Editing a minibinder against ferrous iron transporter B

The target is ferrous iron transporter B from Roseateles, or possibly one domain of it: MFKKISALAVLAISASGAYAVDGTVTVSGNVSSATCTVTASATTVTLPTVSKTSLATAGSTAGTTPWSVSVSSCSAATMNTFFEAGTTVNSNGRLINSGTAGNVDGQIVTSTFGVVNIGAANGSQGTTAVSVSSNAATQQFYVRYYATGAATAGTFTSSFTYTLVYS

The starting design is a helical minibinder of 83 residues: DIEDYMEKFKKAKSIVELATAFLNVLESAQPLQKDPEKYKKLLKRFKKLVKEVAKKKGLEKVENMKKMLKILEEMIKEVEEQQ

Modelled complex:
């Protein structure tokens, strides 16, 4: 029986997982070959604490928090944020919670309140490119909780990566 | 909750703050769908607030504000059709 080894391994894993008590999403970006400078509004999106009663039914959402990507010194005509597939993205195009709250995903929505299909093919994510004017542009999104069933109390932690697509 | 987000909508200083508060009001109101009369009353009250803020701040032609009103109008229609 590996009780002693398991206790040490669990303690080490627990130390690395000591993240926020509310909801957070770690944002990671990629550098593209375009001649634009990219800035996200935050590298960590802190979602507010919400009552599980706001997430009691599948399809309910809560805790909508803004997040945006800006370009400057940008010679492109348009820019669009491409949200990458990865181990933190599920088959429903939402963010997987690695925290302790149950029946809750993360979701990204556009500035016109459409749902982003994270990890879908470029052009199929539900985003709309924005025009670059005076070498600058900002594309506005929101991050929120999404209930996959009656949510249970706990922490929310996830992440996404993105790449800008230029024309 | 709902009243707090409506107050944030009234006090918002940017389109981003308006949109954030707008979405949070709608999200906080989701449990009221079980009571269609109460839900409809809330949606109509919020639509009136959105119109008042748009007029006061000179934002009536801003696409986000138009979209907010269109969303509320569609939601109110949906509730009325279920009654």
């Amino acid at each position: 029986m590996f009780k002693k080894i398991s206790a040490l391994a669990v303690l080490a894993i627990s130390a690395s997982g000591a993240y926020a008590v509310d909801g957070t999403v770690t944002v990671s970006g990629n550098v593209s070959s375009a001649t634009c400078t990219v800035t996200a509004s935050a590298t960590t999106v802190t979602l507010p604490t919400v009552s599980k009663t706001s997430l009691a039914t599948a399809g309910s959402t809560a805790g909508t928090t803004p997040w945006s990507v800006s370009v400057s010194s940008c010679s492109a005509a348009t820019m669009n944020t491409f949200f990458e597939a990865g181990t933190t993205v599920n088959s429903n195009g939402r963010l997987i919670n690695s925290g302790t709250a149950g029946n809750v995903d993360g979701q990204i929505v556009t500035s016109t309140f459409g749902v982003v299909n994270i990890g879908a093919a470029n052009g199929s994510q539900g985003t709309t490119a924005v025009s670059v004017s005076s070498n600058a542009a900002t594309q506005q999104f929101y991050v929120r909780y999404y209930a996959t069933g009656a949510a249970t109390a706990g922490t929310f932690t996830s992440s996404f990566t993105y790449t800008l697509v230029y024309s | 909750d709902i009243e707090d987000y409506m107050e944030k909508f009234k006090k918002a200083k940017s389109i981003v703050e308006l949109a954030t508060a707008f979405l949070n009001v709608l999200e906080s109101a989701q449990p009221l769908q079980k009571d269609p009369e109460k839900y409809k009353k809330l949606l109509k009250r919020f639509k009136k607030l959105v119109k008042e803020v748009a007029k006061k701040k000179g934002l009536e032609k801003v696409e986000n504000m138009k979209k907010m009103l269109k969303i509320l109008e569609e939601m109110i229609k949906e509730v009325e059709e279920q009654q």

The site on the target is built mostly from strands and loops. It includes the stretch from G59 to T64, nearby P66, the strand residues V109, Q140, Y142 and R144, a loop carrying S111, T112 and F113, and T53 in a helix. Every structure and every effect on binding described here comes from computation rather than experiment. Each step makes one or more edits to the template, the best design so far. Edits always belong to the binder.

Step 1 makes A19Y/E27A/K67V/M68L, the first pair in helix 2 and the second in helix 4. The starting design has no reliable placement on the target, so the old residues have no assignable contacts. The variant ranks lower. Its placement is also uncertain, which leaves the result without a structural explanation.

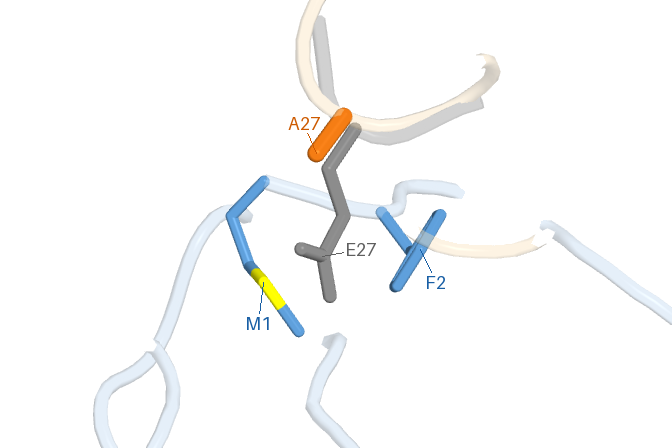
E27A is shown with target M1 and F2, the old binder laid onto the new pose, with the old side chain gray, the new one orange and target residues blue. Throughout, dashed lines are the polar contacts of just the one model drawn; the description keeps to bonds found in a majority of the models.

Step 2 makes A19K alone, exchanging a small side chain with no known partners for a long, positively charged one. Predicted affinity decreases. The binder still has no settled position from which to read a cause.

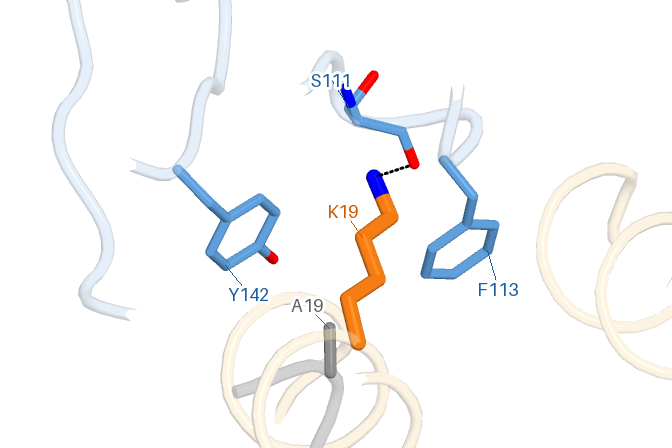
A19K is shown with target S111, F113 and Y142.

Step 3 makes V16P in helix 2, where the valine's partners are likewise unknown. This design comes out behind in the prediction and remains without a clear placement. Proline can disturb a helix, but no contacts are available to support that explanation.

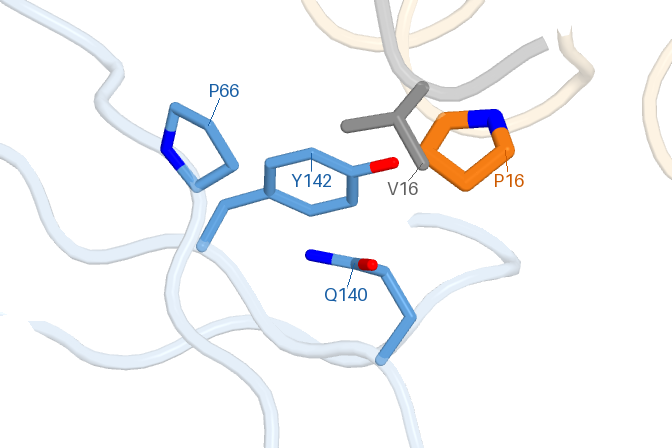
V16P is shown with target P66, Q140 and Y142.

Step 4 makes L23H/E27R, changing residues a turn apart on helix 2, neither with defined contacts. Predicted affinity is lower. The complex is again too uncertain to interpret, and the starting design remains the template.

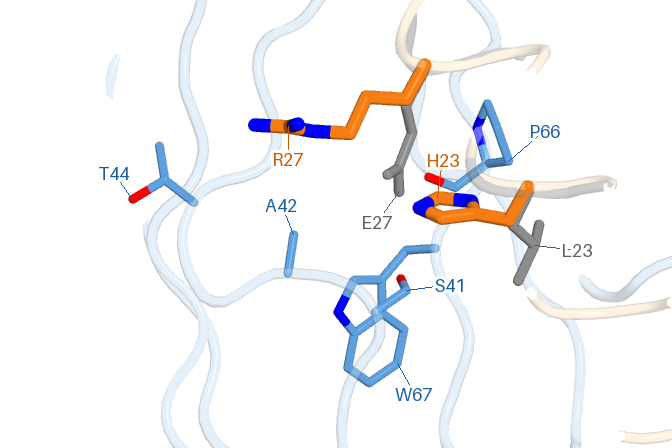
L23H/E27R is shown with target S41, A42, T44, P66 and W67, the old binder laid onto the new pose.

Step 5 makes E27S, replacing that same glutamate with a short, neutral side chain. The variant ranks far higher and becomes the template. The binder now takes a definite position, with its S27 resting against target T61 and hydrogen bonding to it. The likely reason is that a small hydroxyl group can pair with the threonine at close range, where a long, charged glutamate fits poorly. Alanine and arginine did not produce this gain, although both came with other edits.

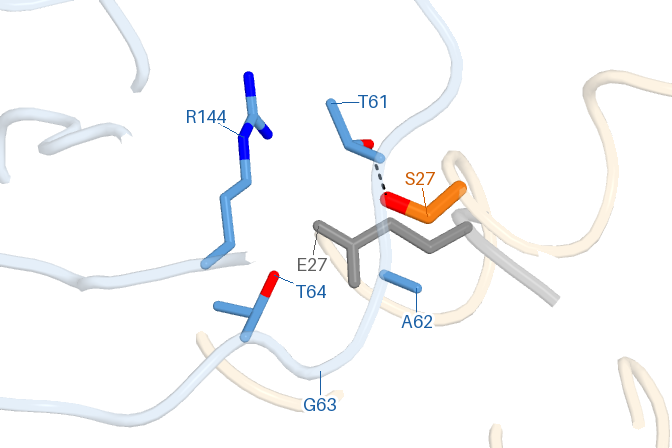
E27S is shown with target T61, A62, G63, T64 and R144.

Step 6 makes I15L/A19K/S27E/M75K. In the template, A19 lies against target F113 and Y142, S27 bonds to target T61, and I15 and M75 have no lasting contact. Predicted affinity decreases sharply, and the binder loses its defined position. Undoing the previous edit is the probable cause, though the other changes may contribute.

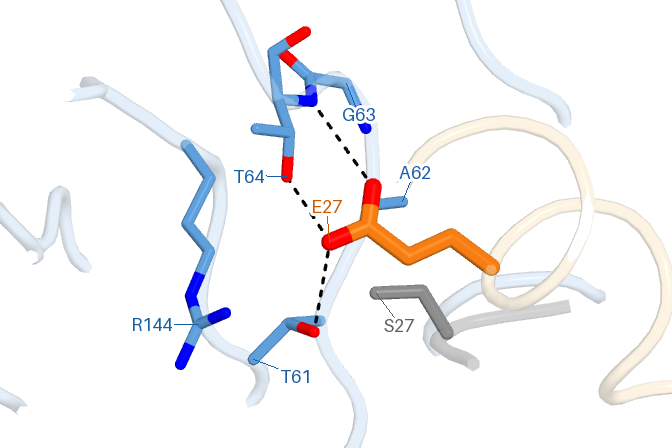
S27E is shown with target T61, A62, G63, T64 and R144.

Step 7 makes A12G/A19R/K56E/M65I. Of the old residues, only A19 consistently touches the target, at F113 and Y142. The design comes out far behind in the prediction, with no dependable placement. Arginine may be hard to accommodate beside those rings, or the other edits may unsettle the binder's fold; this step cannot separate the possibilities.

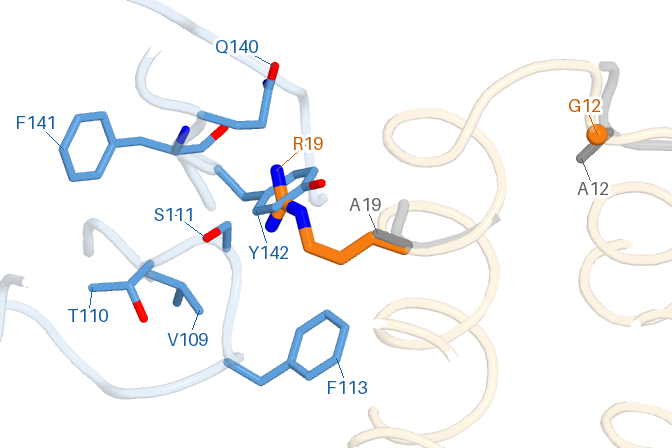
A12G/A19R is shown with target residues including S111, F113 and Y142, the variant laid onto the template's pose.

Step 8 makes K67L in helix 4, where the lysine leans on target F113. Predicted affinity is much lower, and the complex is no longer well defined. Leucine would ordinarily suit an aromatic neighbor, so the contacts do not explain the loss.

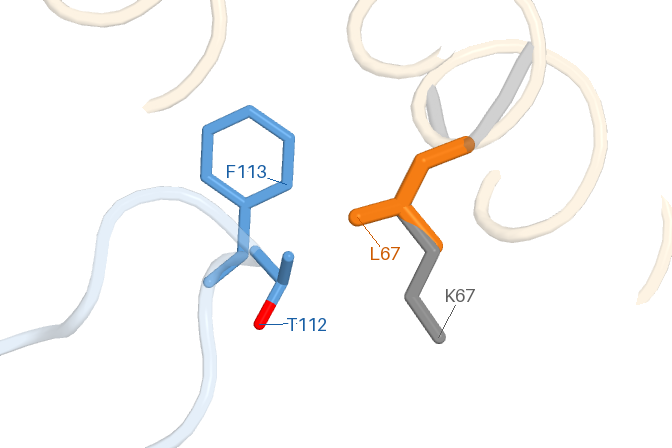
K67L is shown with target T112 and F113, the variant laid onto the template's pose.

Step 9 makes A19K alone, now on the template carrying S27, where the alanine touches target F113 and Y142. The variant ranks lower. Binder K19 keeps both ring contacts and hydrogen bonds to the backbone of target S111, while binder K67 gains contact with target T112. However, binder N64 loses its own bond to the S111 backbone. The lysine and asparagine may compete for the same partner, so that the new bond merely replaces an old one at the cost of confining a flexible, charged side chain.

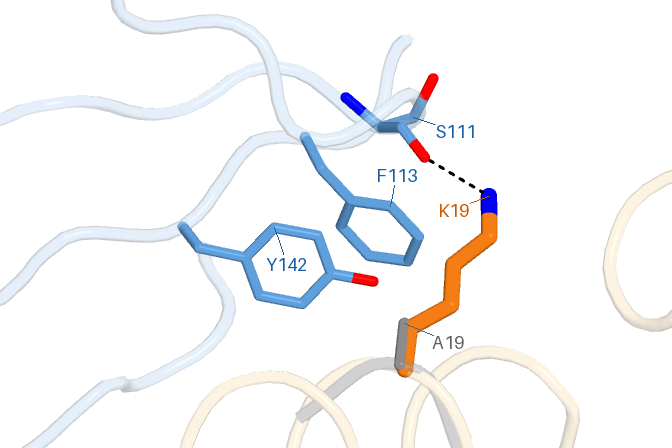
A19K is shown with target S111, F113 and Y142.

Step 10 combines A19K/K67L. Both old residues touch target F113, and the alanine also meets target Y142. Predicted affinity decreases greatly, and the binder cannot be placed with confidence. Each edit is unfavorable alone on this template, and neither compensates for the other.

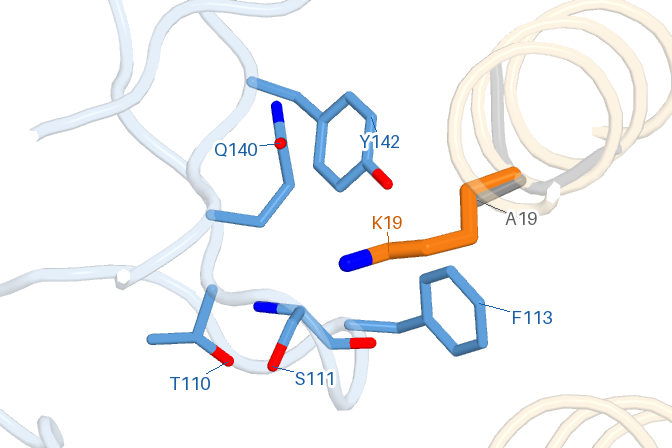
A19K is shown with target T110, S111, F113, Q140 and Y142, the variant laid onto the template's pose.

Step 11 combines N64I/K67L in helix 4. Binder N64 hydrogen bonds to the backbone of target S111, and binder K67 touches target F113. The pair comes out ahead in the prediction, and both edits join the template. The hydrogen bond is gone, but the new I64 sits against target F113, and L67 reaches both T112 and F113 on the target. Neighboring nonpolar side chains plausibly form a continuous patch around the ring. Since K67L alone ranks far lower, N64I makes the difference here, although its effect without the leucine is untested.

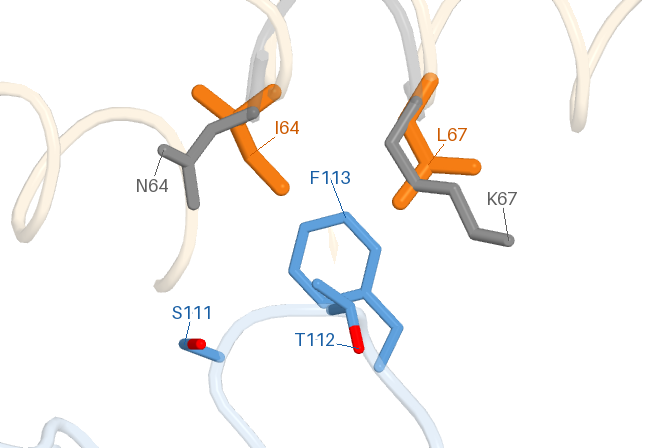
N64I/K67L is shown with target S111, T112 and F113.

Step 12 makes F22V/L23F in helix 2. Binder F22 touches target F113, while binder L23 nestles among target T64, F113 and Y142. The design ranks far lower. The valine still meets F113, and the new phenylalanine keeps the leucine's partners and adds target V109, but binder A19 loses contact with F113. Shifting bulk from position 22 to 23 may spoil the fit around the ring. Reaching an extra residue does not necessarily mean packing better.

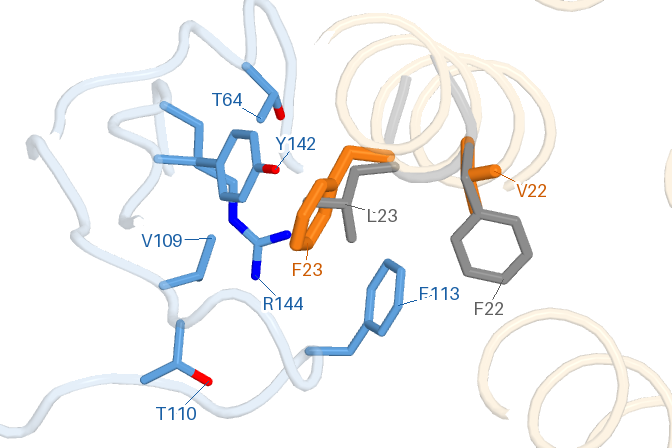
F22V/L23F is shown with target T64, V109, T110, F113, Y142 and R144.

Step 13 makes F22V/I71D, changing residues that meet target F113 from helices 2 and 4 respectively. Predicted affinity is far lower. Binder V22 retains its contact, but D71 only grazes the ring and binder L67 loses touch with it. A carboxylate is costly to remove from water and is a poor partner for a phenyl group, so the aspartate probably disrupts the nonpolar patch. The smaller residue at 22 may share the blame.

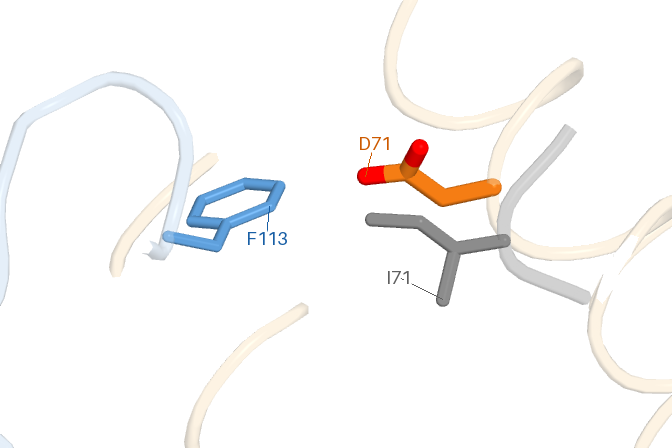
I71D is shown with target F113.

Step 14 makes D4E/I15M/A19K/Q33K. Binder A19 lies against target F113 and Y142, and the other old residues make no persistent contact. Predicted affinity increases, and all four edits are carried forward. Binder K19 touches both rings and hydrogen bonds to the backbone of target S111, while binder I64 gains contact with target T112. Unlike in step 9, there is no asparagine at binder position 64 whose bond could be displaced, which may be why lysine now fits. The accompanying edits could also matter, so the gain cannot be assigned to A19K alone.

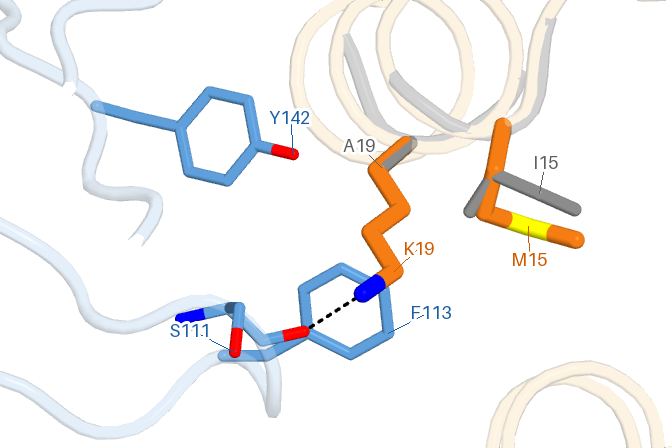
I15M/A19K is shown with target S111, F113 and Y142.

Step 15 makes F22I/L23F/N24Q/P31L along helix 2. Binder F22 and L23 both touch target F113, with the leucine also meeting target T64 and Y142. Binder N24 hydrogen bonds to the backbone and side chain of target T64, and binder P31 just brushes target T53. The variant comes out far behind in the prediction and has no reliable placement. It shares L23F with step 12, and the longer glutamine may misalign the asparagine's hydrogen bonds, but no single cause is isolated.

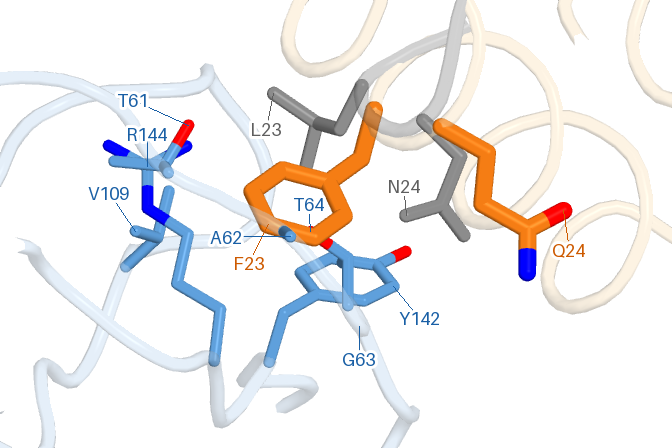
L23F/N24Q is shown with target residues including T64, V109 and Y142, the variant laid onto the template's pose.

Step 16 makes L23K/L67Y. The first leucine contacts target T64, F113 and Y142, and the second contacts target T112 and F113. Predicted affinity decreases steeply, and the binding position becomes uncertain. A charge in the largely nonpolar surroundings of position 23, or a bulky ring at 67, could each disturb the fit.

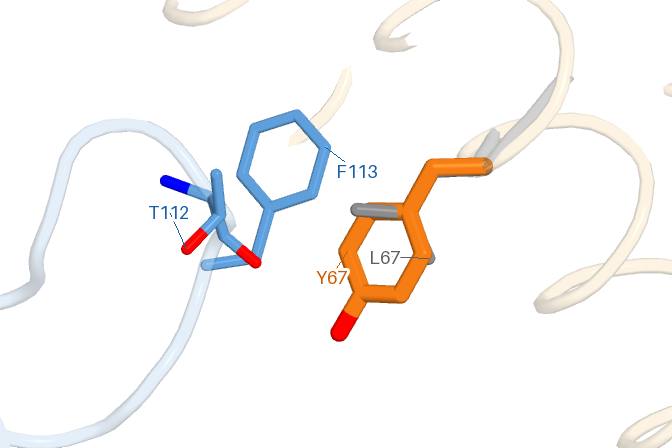
L67Y is shown with target T112 and F113, the variant laid onto the template's pose.

Step 17 makes D1N/L23V/Q30E/P31G. Binder D1 has no regular partner, L23 sits among target T64, F113 and Y142, Q30 rests on target S60, and P31 skims target T53. This design ranks much lower, with no trustworthy arrangement of the complex. Valine may be too short to fill the leucine's space, though the new charge at 30 and the flexible glycine at 31 are also candidates.

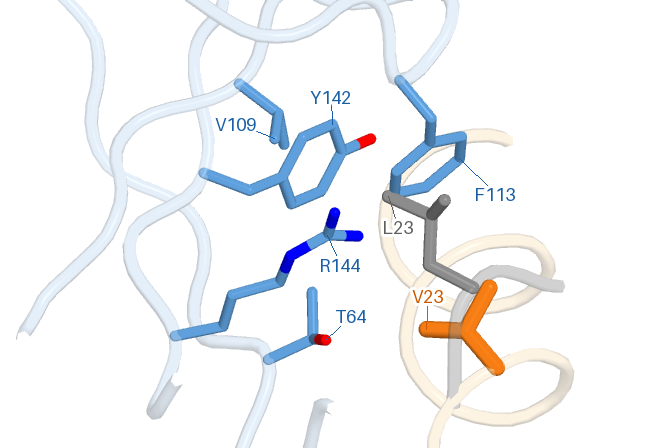
L23V is shown with target T64, V109, F113, Y142 and R144.

Step 18 makes K19P/L67V. Binder K19 bonds to the backbone of target S111 and lies along target F113 and Y142, while binder L67 touches target T112 and F113. Predicted affinity is much lower. Proline keeps the ring contacts but cannot donate the hydrogen bond, and neither V67 nor I64 of the binder now reaches target T112. A looser hold on this loop probably accounts for the result, perhaps together with strain from proline in helix 2.

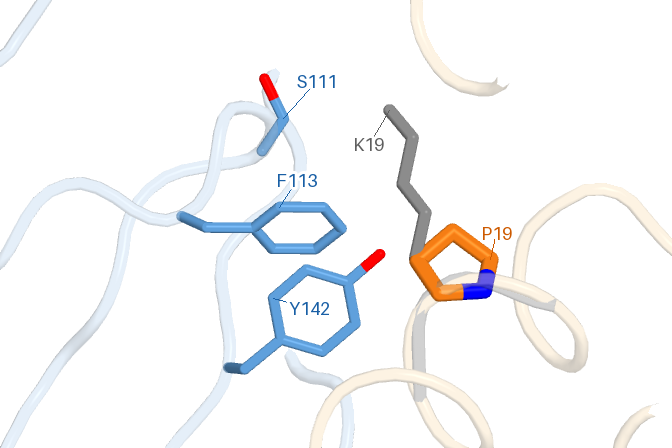
K19P is shown with target S111, F113 and Y142.

The best design overall is the template from step 14, which carries D4E/I15M/A19K/E27S/Q33K/N64I/K67L. It ranks far higher than the start and has a confidently predicted interface.

Its sequence is: DIEEYMEKFKKAKSMVELKTAFLNVLSSAQPLKKDPEKYKKLLKRFKKLVKEVAKKKGLEKVEIMKLMLKILEEMIKEVEEQQ

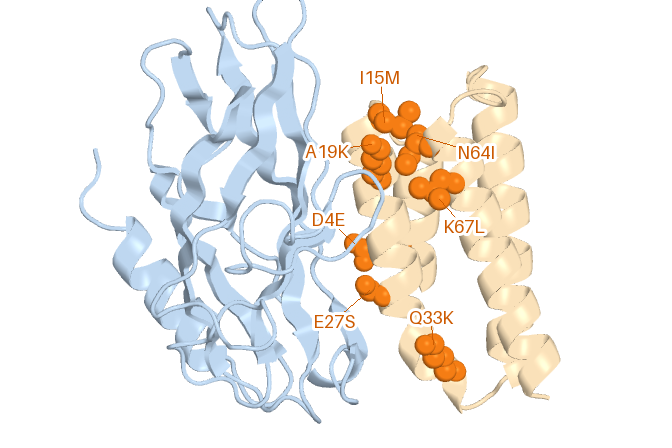
The whole final complex is shown with the target pale blue, the binder pale orange and the side chains that differ from the start as orange spheres.

The predictions favor a binder that surrounds target F113 with nonpolar side chains: F22 and L23 from helix 2, and I64, L67, M68 and I71 from helix 4. Binder L23 also reaches target T64 and Y142, while binder I64 and L67 extend the patch to target T112. Beside this patch, the predictions favor compact polar residues. Serine at binder position 27, the only edit to give a large predicted gain by itself, hydrogen bonds to the side chain and backbone of target T61, and binder N24 does the same with target T64. Toward the ends of this surface, binder V16 rests on target P66 and Q140, and binder Q30 on target S60.

Some preferences depend on their neighbors. Leucine at binder position 67 is favored only alongside isoleucine at 64, and lysine at 19, which bonds to the backbone of target S111, appears in a higher-ranking design only once that pair is present. The changes to avoid, judging mostly from combined edits, are a long, charged residue at 27, a charge at 23 or 71, a smaller residue at 22, a larger or smaller replacement for the leucines at 23 and 67, and proline at 16 or 19.